# Side-chain changes in a minibinder against a hemerythrin-like protein

The target is a hemerythrin-like metal-binding domain protein from Bacillota: MAYTLTSDLVTNNSMIDTQHKQLFDAINTLLEACSKGQGRAEIGKTLDFLSKYVDKHFSDEERLQRQYAYPEYEKHHKFHEEYKKTIRELQQELNQNGANIALVAKVNTAIGGWLVNHIKREDLKMAQYIREHQK

The starting binder has 86 residues: DEFDREVDRLERELLRSGMNSIKGAKKQYERHKRLYEREARKLERKMKANGGSISEEDRAHYRLNKQMVEVHQEFIDILEEEEKND

The two are predicted to dock like this:
Amino acid sequence: MAYTLTSDLVTNNSMIDTQHKQLFDAINTLLEACSKGQGRAEIGKTLDFLSKYVDKHFSDEERLQRQYAYPEYEKHHKFHEEYKKTIRELQQELNQNGANIALVAKVNTAIGGWLVNHIKREDLKMAQYIREHQK
Amino acid sequence: DEFDREVDRLERELLRSGMNSIKGAKKQYERHKRLYEREARKLERKMKANGGSISEEDRAHYRLNKQMVEVHQEFIDILEEEEKND
């Protein structure tokens, strides 16, 4: 089963929802490769894409938060910085130790699982706040 | 809440562990799966107690936990296949 941007994860902000879908698509591509025994070959591309796209995604989210003076900006920013650090550490592990299925398991959890929980706990209320404060 | 804290604890544990083996990864994934299964069963019991009905919020939480069970089980299956080829 792949990660799905189900209705309970939809923020109703088109930019944010599009970017979440791109992140899930990257993770799901890795999971599909794993089901074919090709996860080791795919993980490098996945981490490269995610490291760059996550920077873009978090920057766009934080720009919206600053535009609307979102009260939980600092808390949200700290979660984003922790996540980017985790991605960098996983890239270092790949570079130093090579691809292996245990590393893929870490990437799936740290990126896929974390993203689901982050959207549910943090992004939905951010999007609600922005909607309520639009001019 | 307690569920969110348990999820966070298991995720941190997976990332911090010397998890570089198939058996270690499988163990952690089964722990995550059991957490999501337990939460889904809690909501099933709530629905049964309420005559088959729960709030839309609870229904969404149920679907999300069922999805996470499926994701983790699928990856456990992948890990088991890798174990055979090791």
């Amino acid at each position: 089963m792949a990660y799905t941007l189900t209705s309970d994860l939809v923020t109703n902000n088109s930019m944010i929802d599009t970017q979440h879908k791109q992140l899930f698509d990257a993770i799901n591509t890795l999971l599909e490769a794993c089901s074919k025994g090709q996860g080791r070959a795919e993980i490098g591309k996945t981490l490269d894409f995610l490291s760059k796209y996550v920077d873009k995604h978090f920057s766009d989210e934080e720009r919206l938060q600053r535009q609307y003076a979102y009260p939980e900006y600092e808390k949200h920013h700290k979660f984003h910085e922790e996540y980017k650090k985790t991605i960098r550490e996983l890239q270092q592990e790949l570079n130093q130790n090579g691809a292996n299925i245990a590393l893929v398991a870490k990437v799936n959890t740290a990126i896929g699982g974390w993203l689901v929980n982050h959207i549910k706990r943090e992004d939905l209320k951010m999007a609600q706040y922005i909607r309520e404060h639009q001019k | 809440d307690e569920f969110d804290r348990e999820v966070d604890r298991l995720e941190r544990e997976l990332l911090r562990s010397g998890m570089n083996s198939i058996k270690g990864a499988k163990k952690q994934y089964e722990r995550h799966k059991r957490l999501y299964e337990r939460e889904a069963r809690k909501l099933e019991r709530k629905m049964k107690a309420n005559g088959g009905s729960i709030s839309e919020e609870d229904r969404a939480h149920y679907r999300l936990n069922k999805q996470m069970v499926e994701v983790h089980q699928e990856f456990i299956d992948i890990l088991e296949e890798e174990e055979k080829n090791d």

The site includes the target's N-terminal loop, Met1 to Leu9, a helical stretch from Ile101 to Arg121, and nearby Leu31 and Cys34. Binder helix 1 runs from target Arg121 to Lys106, helix 2 passes Ile101 and Ala105, and helix 3 extends from the target's loop to Cys34 and Ile101.

All structures and binding outcomes here come from computer prediction, with no laboratory measurement. Each variant is built on the working design, the best so far, and compared with it.

## Tyr29→Asp

Tyr29, in binder helix 2, lies against target Ala105 and hydrogen-bonds to its backbone and to Asn108 and Thr109. Aspartate is computed to be favorable and is carried forward.

Asp29 hardly reaches those residues, but binder Ala25 now meets target Ala102, and binder Tyr36 hydrogen-bonds to target Asn117. Removing the ring may let the helix settle better.

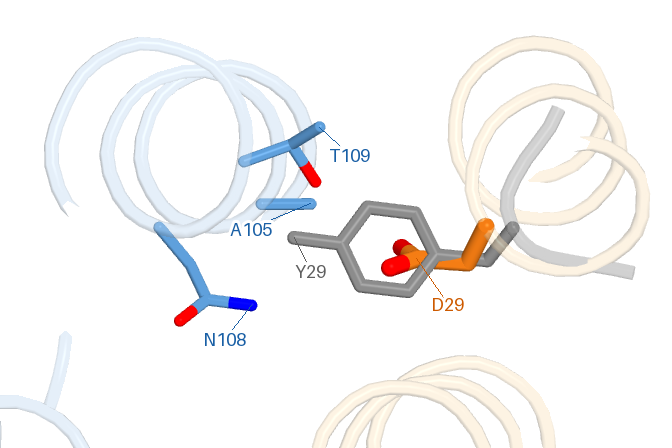
Tyr29→Asp beside target Ala105, Asn108 and Thr109, with the old side chain gray, the new one orange and target residues blue. Here and below, any dashes link polar atoms that lie close in one sampled model; only those that persist from model to model count as bonds in the text.

## Ala60→Ser

Ala60, in helix 3, rests against target Ser7 and Asp8. With serine, predicted affinity is about the same, so alanine stays. Ser60 touches only Asp8, and its hydroxyl gains no hydrogen bond to the target.

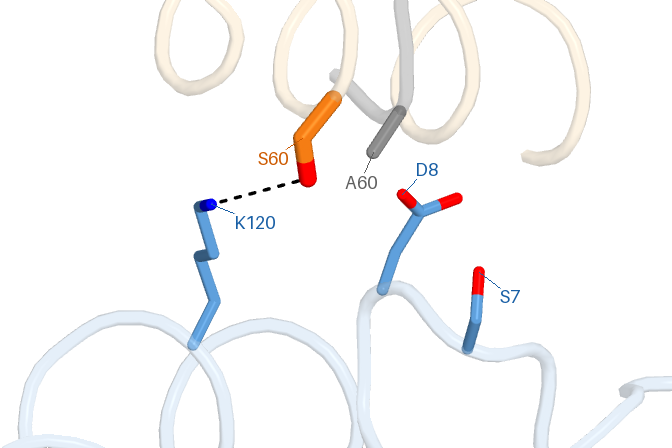
Ala60→Ser with target Ser7, Asp8 and Lys120.

## Leu79→Tyr/Glu82→Phe

Late in helix 3, Leu79 touches target Ile101 and Ala105, while binder Glu82 touches Ile101 and forms a salt bridge with target Arg40. The pair is computed to be strongly unfavorable and is dropped.

Both rings reach Ile101, but the salt bridge disappears and binder Phe75 loses target Val104 and Ala105. Lost charge pairing, added bulk or both could be responsible.

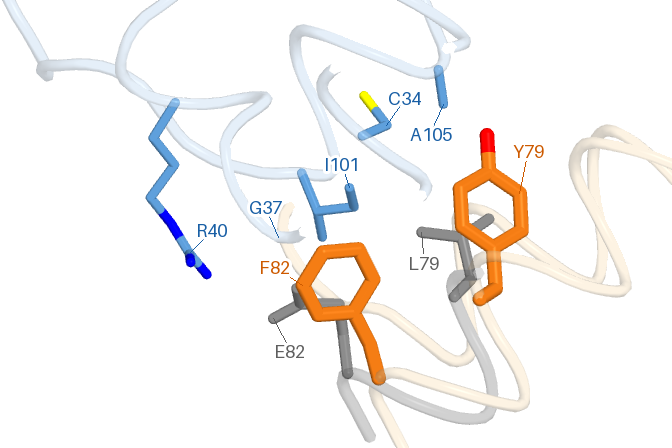
Leu79→Tyr/Glu82→Phe near target Arg40, Ile101 and Ala105.

## Phe75→His/Ile78→Val

In helix 3, Phe75 sits among target Leu31, Cys34, Val104, Ala105 and Asn108, and Ile78 meets Cys34 and Ile101. This variant is much less likely to bind, by the model, and is set aside.

His75 keeps Leu31 and Asn108 and hydrogen-bonds to target Thr109, while Val78 keeps only Cys34. A polar ring and a shorter side chain probably cover this hydrophobic patch poorly.

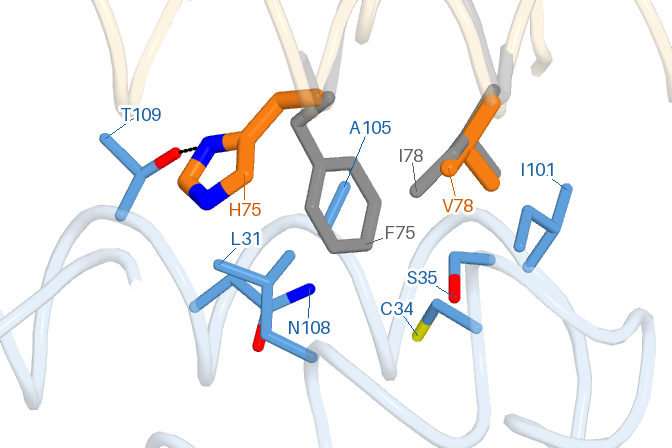
Phe75→His/Ile78→Val near target Leu31, Cys34, Ile101 and Thr109.

## Arg63→Leu

Arg63, in helix 3, only grazes target Ser7. Leucine leaves predicted affinity essentially unchanged and is not kept. It has no lasting target contact, suggesting a peripheral position.

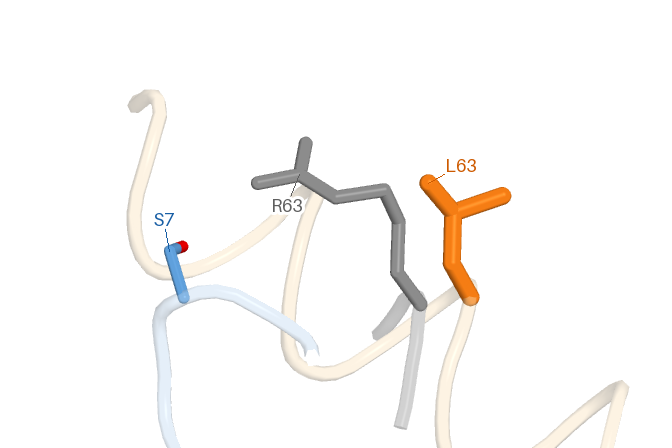
Arg63→Leu with target Ser7.

## Glu11→Asp/Arg63→Met

In the working design, Glu11 of helix 1 only brushes target Thr109, Ala110, Gly113 and Trp114, and Arg63 grazes target Ser7. Predicted affinity is higher, and both changes are carried forward.

Asp11 skims Thr109 and Met63 finds no stable partner, so the contacts do not explain the gain. The neutral Leu63 result hints that position 11 matters more, but neither change is isolated.

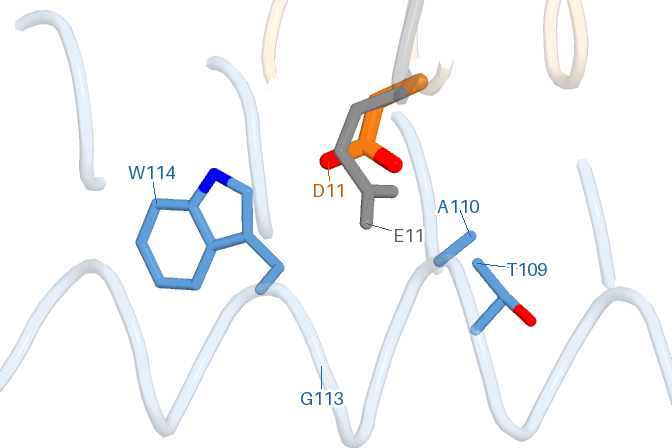
Glu11→Asp with target Thr109, Ala110, Gly113 and Trp114.

## Val71→Leu

Val71, midway along helix 3, touches target Met1. Predicted affinity with leucine is much lower, and valine stays.

Leu71 reaches target Met1, Ala2 and Tyr3, yet binder His61 and Gln67 lose their hydrogen bonds to target Asp8 and the Thr4 backbone, respectively. Leucine's shape may displace the target's loop.

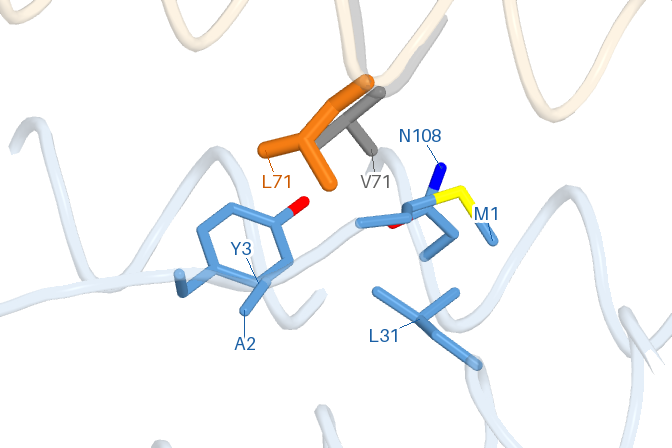
Val71→Leu near target Met1, Ala2 and Tyr3.

## Ala25→Tyr

Ala25, in helix 2, sits against target Ala102. Tyrosine is computed to be highly unfavorable and is discarded.

The ring adds contact with target Ala105, but binder Ser17 loses its backbone hydrogen bond to target Lys106, and binder Ile78 leaves target Ile101. Bulk here may wedge the surfaces apart.

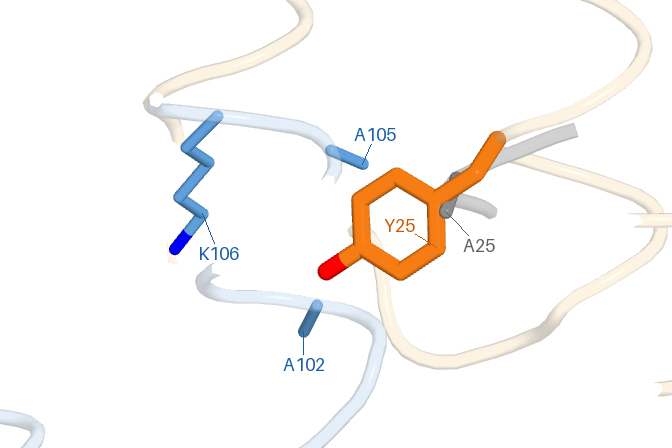
Ala25→Tyr with target Ala102, Ala105 and Lys106.

## Asp8→Glu/Phe75→Met

Binder Asp8, in helix 1, forms a salt bridge with target Arg121, and Phe75 covers the patch around target Leu31 and Val104. The pair is computed to be about neutral and is not adopted.

Glu8 keeps the bridge, while Met75 lies against target Ile101, Val104 and Ala105. Flexible, nonpolar methionine may stand in for the ring, though the two changes could also offset each other.

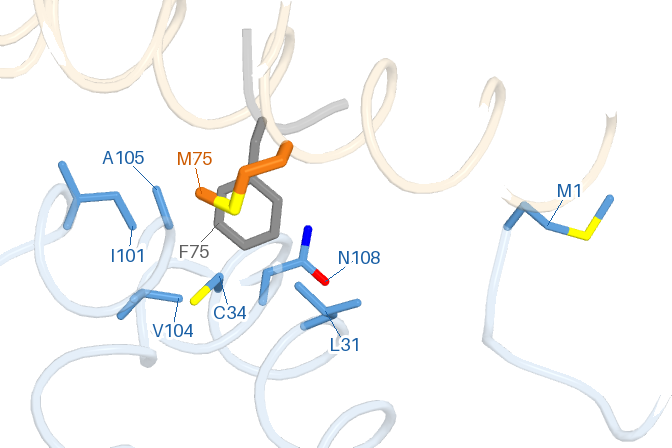
Phe75→Met near target Leu31, Cys34, Ile101, Val104 and Ala105.

## Asp4→Glu

Asp4, early in helix 1, lies against target Arg121 and pairs with its charge. The glutamate variant is about as likely to bind, by the model, so aspartate stays. Glu4 still touches Arg121 but lacks the salt bridge, which may therefore contribute little.

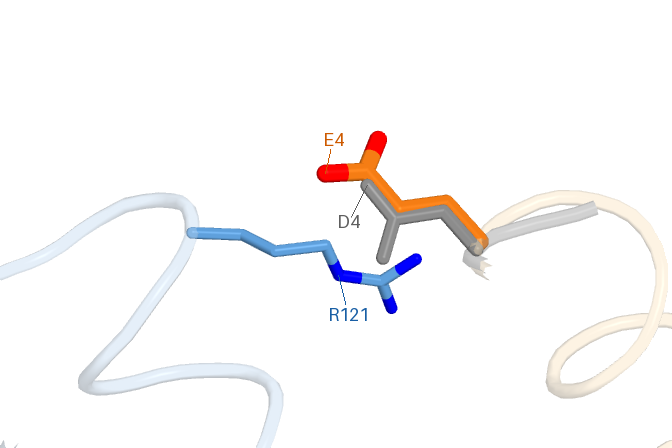
Asp4→Glu with target Arg121.

## Leu14→Phe/Phe75→Leu

Leu14, in helix 1, contacts target Lys106 and Thr109, while Phe75 occupies its hydrophobic patch. Predicted affinity is lower, and neither change is kept.

Phe14 adds target Ala105, but Leu75 gives up target Cys34, Val104 and Ala105. Thinner coverage of the patch is a plausible cause, although Phe14 may contribute.

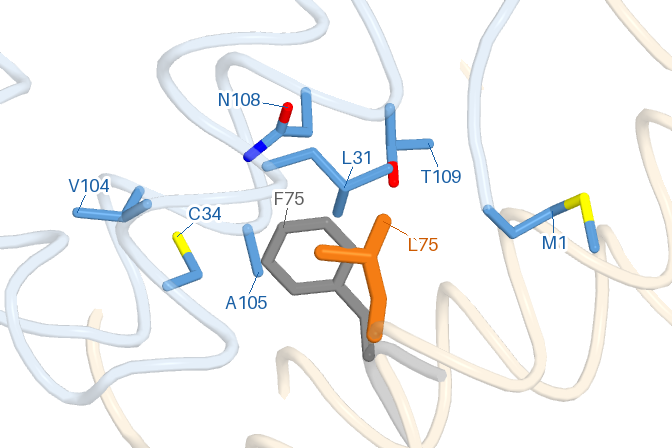
Phe75→Leu near target Leu31, Cys34, Val104, Ala105 and Asn108.

## Asp11→Lys

Asp11 makes only glancing contact with target Thr109. Reversing its charge is computed to be unfavorable, so aspartate remains.

Lys11 forms a salt bridge with the target's Glu82 and touches its Trp114, while binder Ser17 loses its bond to target Lys106. A short side chain may suit this position better, which would also fit the earlier replacement of glutamate.

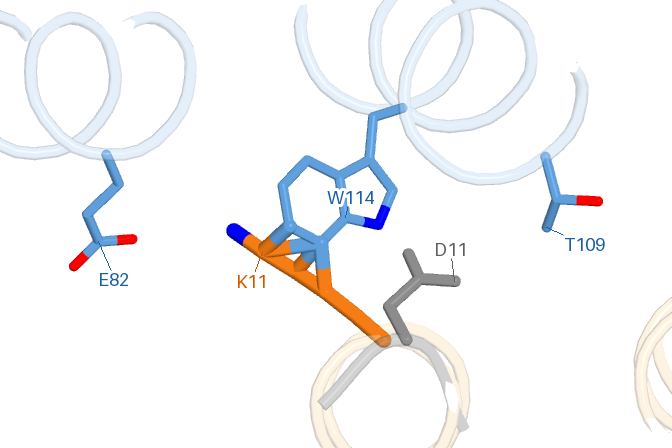
Asp11→Lys with target Glu82, Thr109 and Trp114.

## Asp8→Glu

Binder Asp8, paired with target Arg121, now changes alone. The variant is less likely to bind, by the model, and is dropped.

The salt bridge persists, so the contacts offer no clear explanation. The result does suggest that Met75 compensates for Glu8 when the two come together.

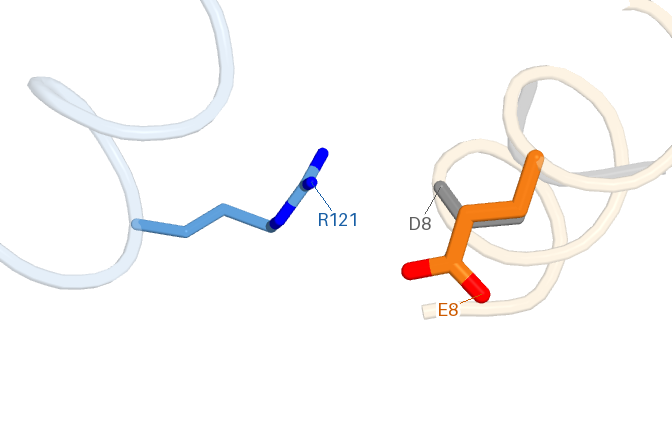
Asp8→Glu with target Arg121.

## Val71→Ile

Val71, against target Met1, now becomes isoleucine. Predicted affinity is higher, and the change joins the working design.

Ile71 touches target Met1 and Tyr3, and binder Glu74 gains a hydrogen bond to target Ser35. The loop hydrogen bonds lost with leucine survive. Isoleucine matches leucine in size but branches at the β-carbon like valine, so it probably adds packing without displacing the loop.

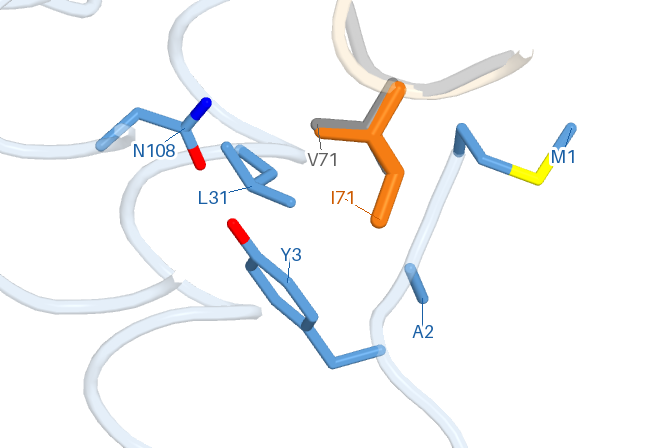
Val71→Ile near target Met1, Ala2 and Tyr3.

## Asn20→Ser

Asn20, in the loop after binder helix 1, touches target Ala102. Serine is computed to make little difference and is not adopted. It keeps that contact and adds hydrogen bonding to target Glu93, which may merely replace bonds to water.

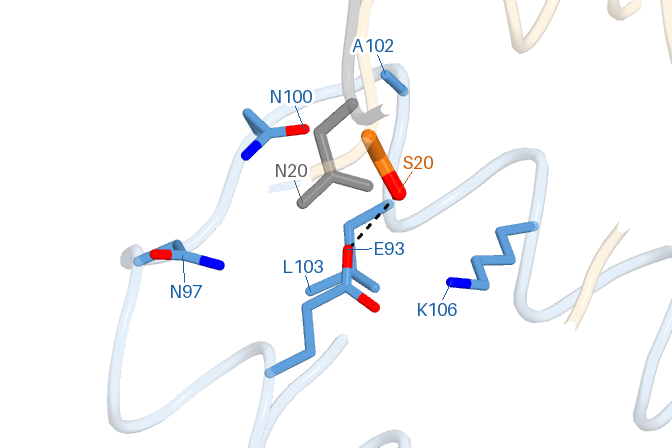
Asn20→Ser near target Glu93 and Ala102.

## Phe3→Tyr

Binder Phe3, in helix 1, scarcely reaches target Asn117. Predicted affinity holds roughly level with tyrosine, and phenylalanine stays. The new ring is just as marginal, which may explain the outcome, although binder His61 and Leu64 lose contacts with target Asp8.

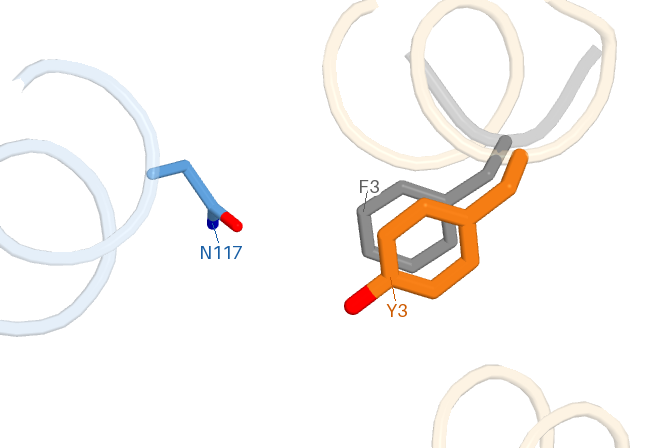
Phe3→Tyr with target Asn117.

## The final design

The best design overall carries Glu11→Asp/Tyr29→Asp/Arg63→Met/Val71→Ile. Its interface is modelled with confidence, and its predicted affinity is much higher than that of the starting binder.

Final sequence: DEFDREVDRLDRELLRSGMNSIKGAKKQDERHKRLYEREARKLERKMKANGGSISEEDRAHYMLNKQMVEIHQEFIDILEEEEKND

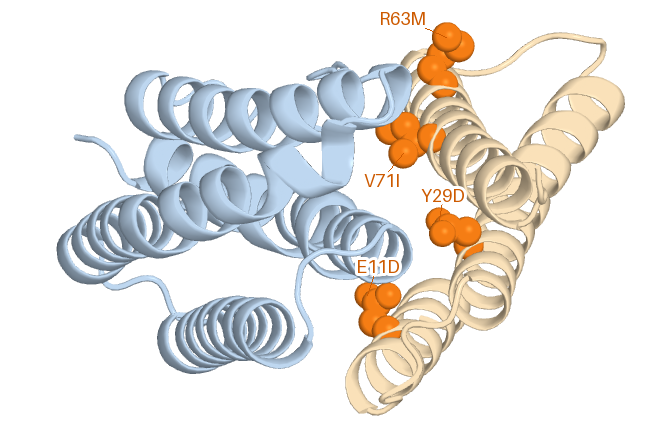
The final complex, with the target pale blue, the binder pale orange and side chains that differ from the start as orange spheres.

## What this target wants from a binder

The predictions favor a nonpolar face on binder helix 3. Position 75 wants a large hydrophobic side chain, phenylalanine or possibly methionine, against target Val104 and Ala105, with binder Ile78 and Leu79 covering target Ile101. Along the target's N-terminal loop, β-branched isoleucine does best at position 71, alongside packing by binder Leu64 and Met68 and hydrogen bonds from His61 and Gln67.

On the other helices, the model favors short side chains: alanine at 25, aspartate at 29, aspartate at 8 opposite target Arg121, and probably aspartate at 11. The single changes at binder positions 3, 4, 20, 60 and 63 have little computed effect.

The predictions argue against tyrosine at 25 or 29, leucine at 71, lysine at 11, paired aromatics at 79 and 82, and the combinations that place histidine or leucine at 75. Several of these make new local contacts while others vanish farther away, so a change is best judged across the whole interface.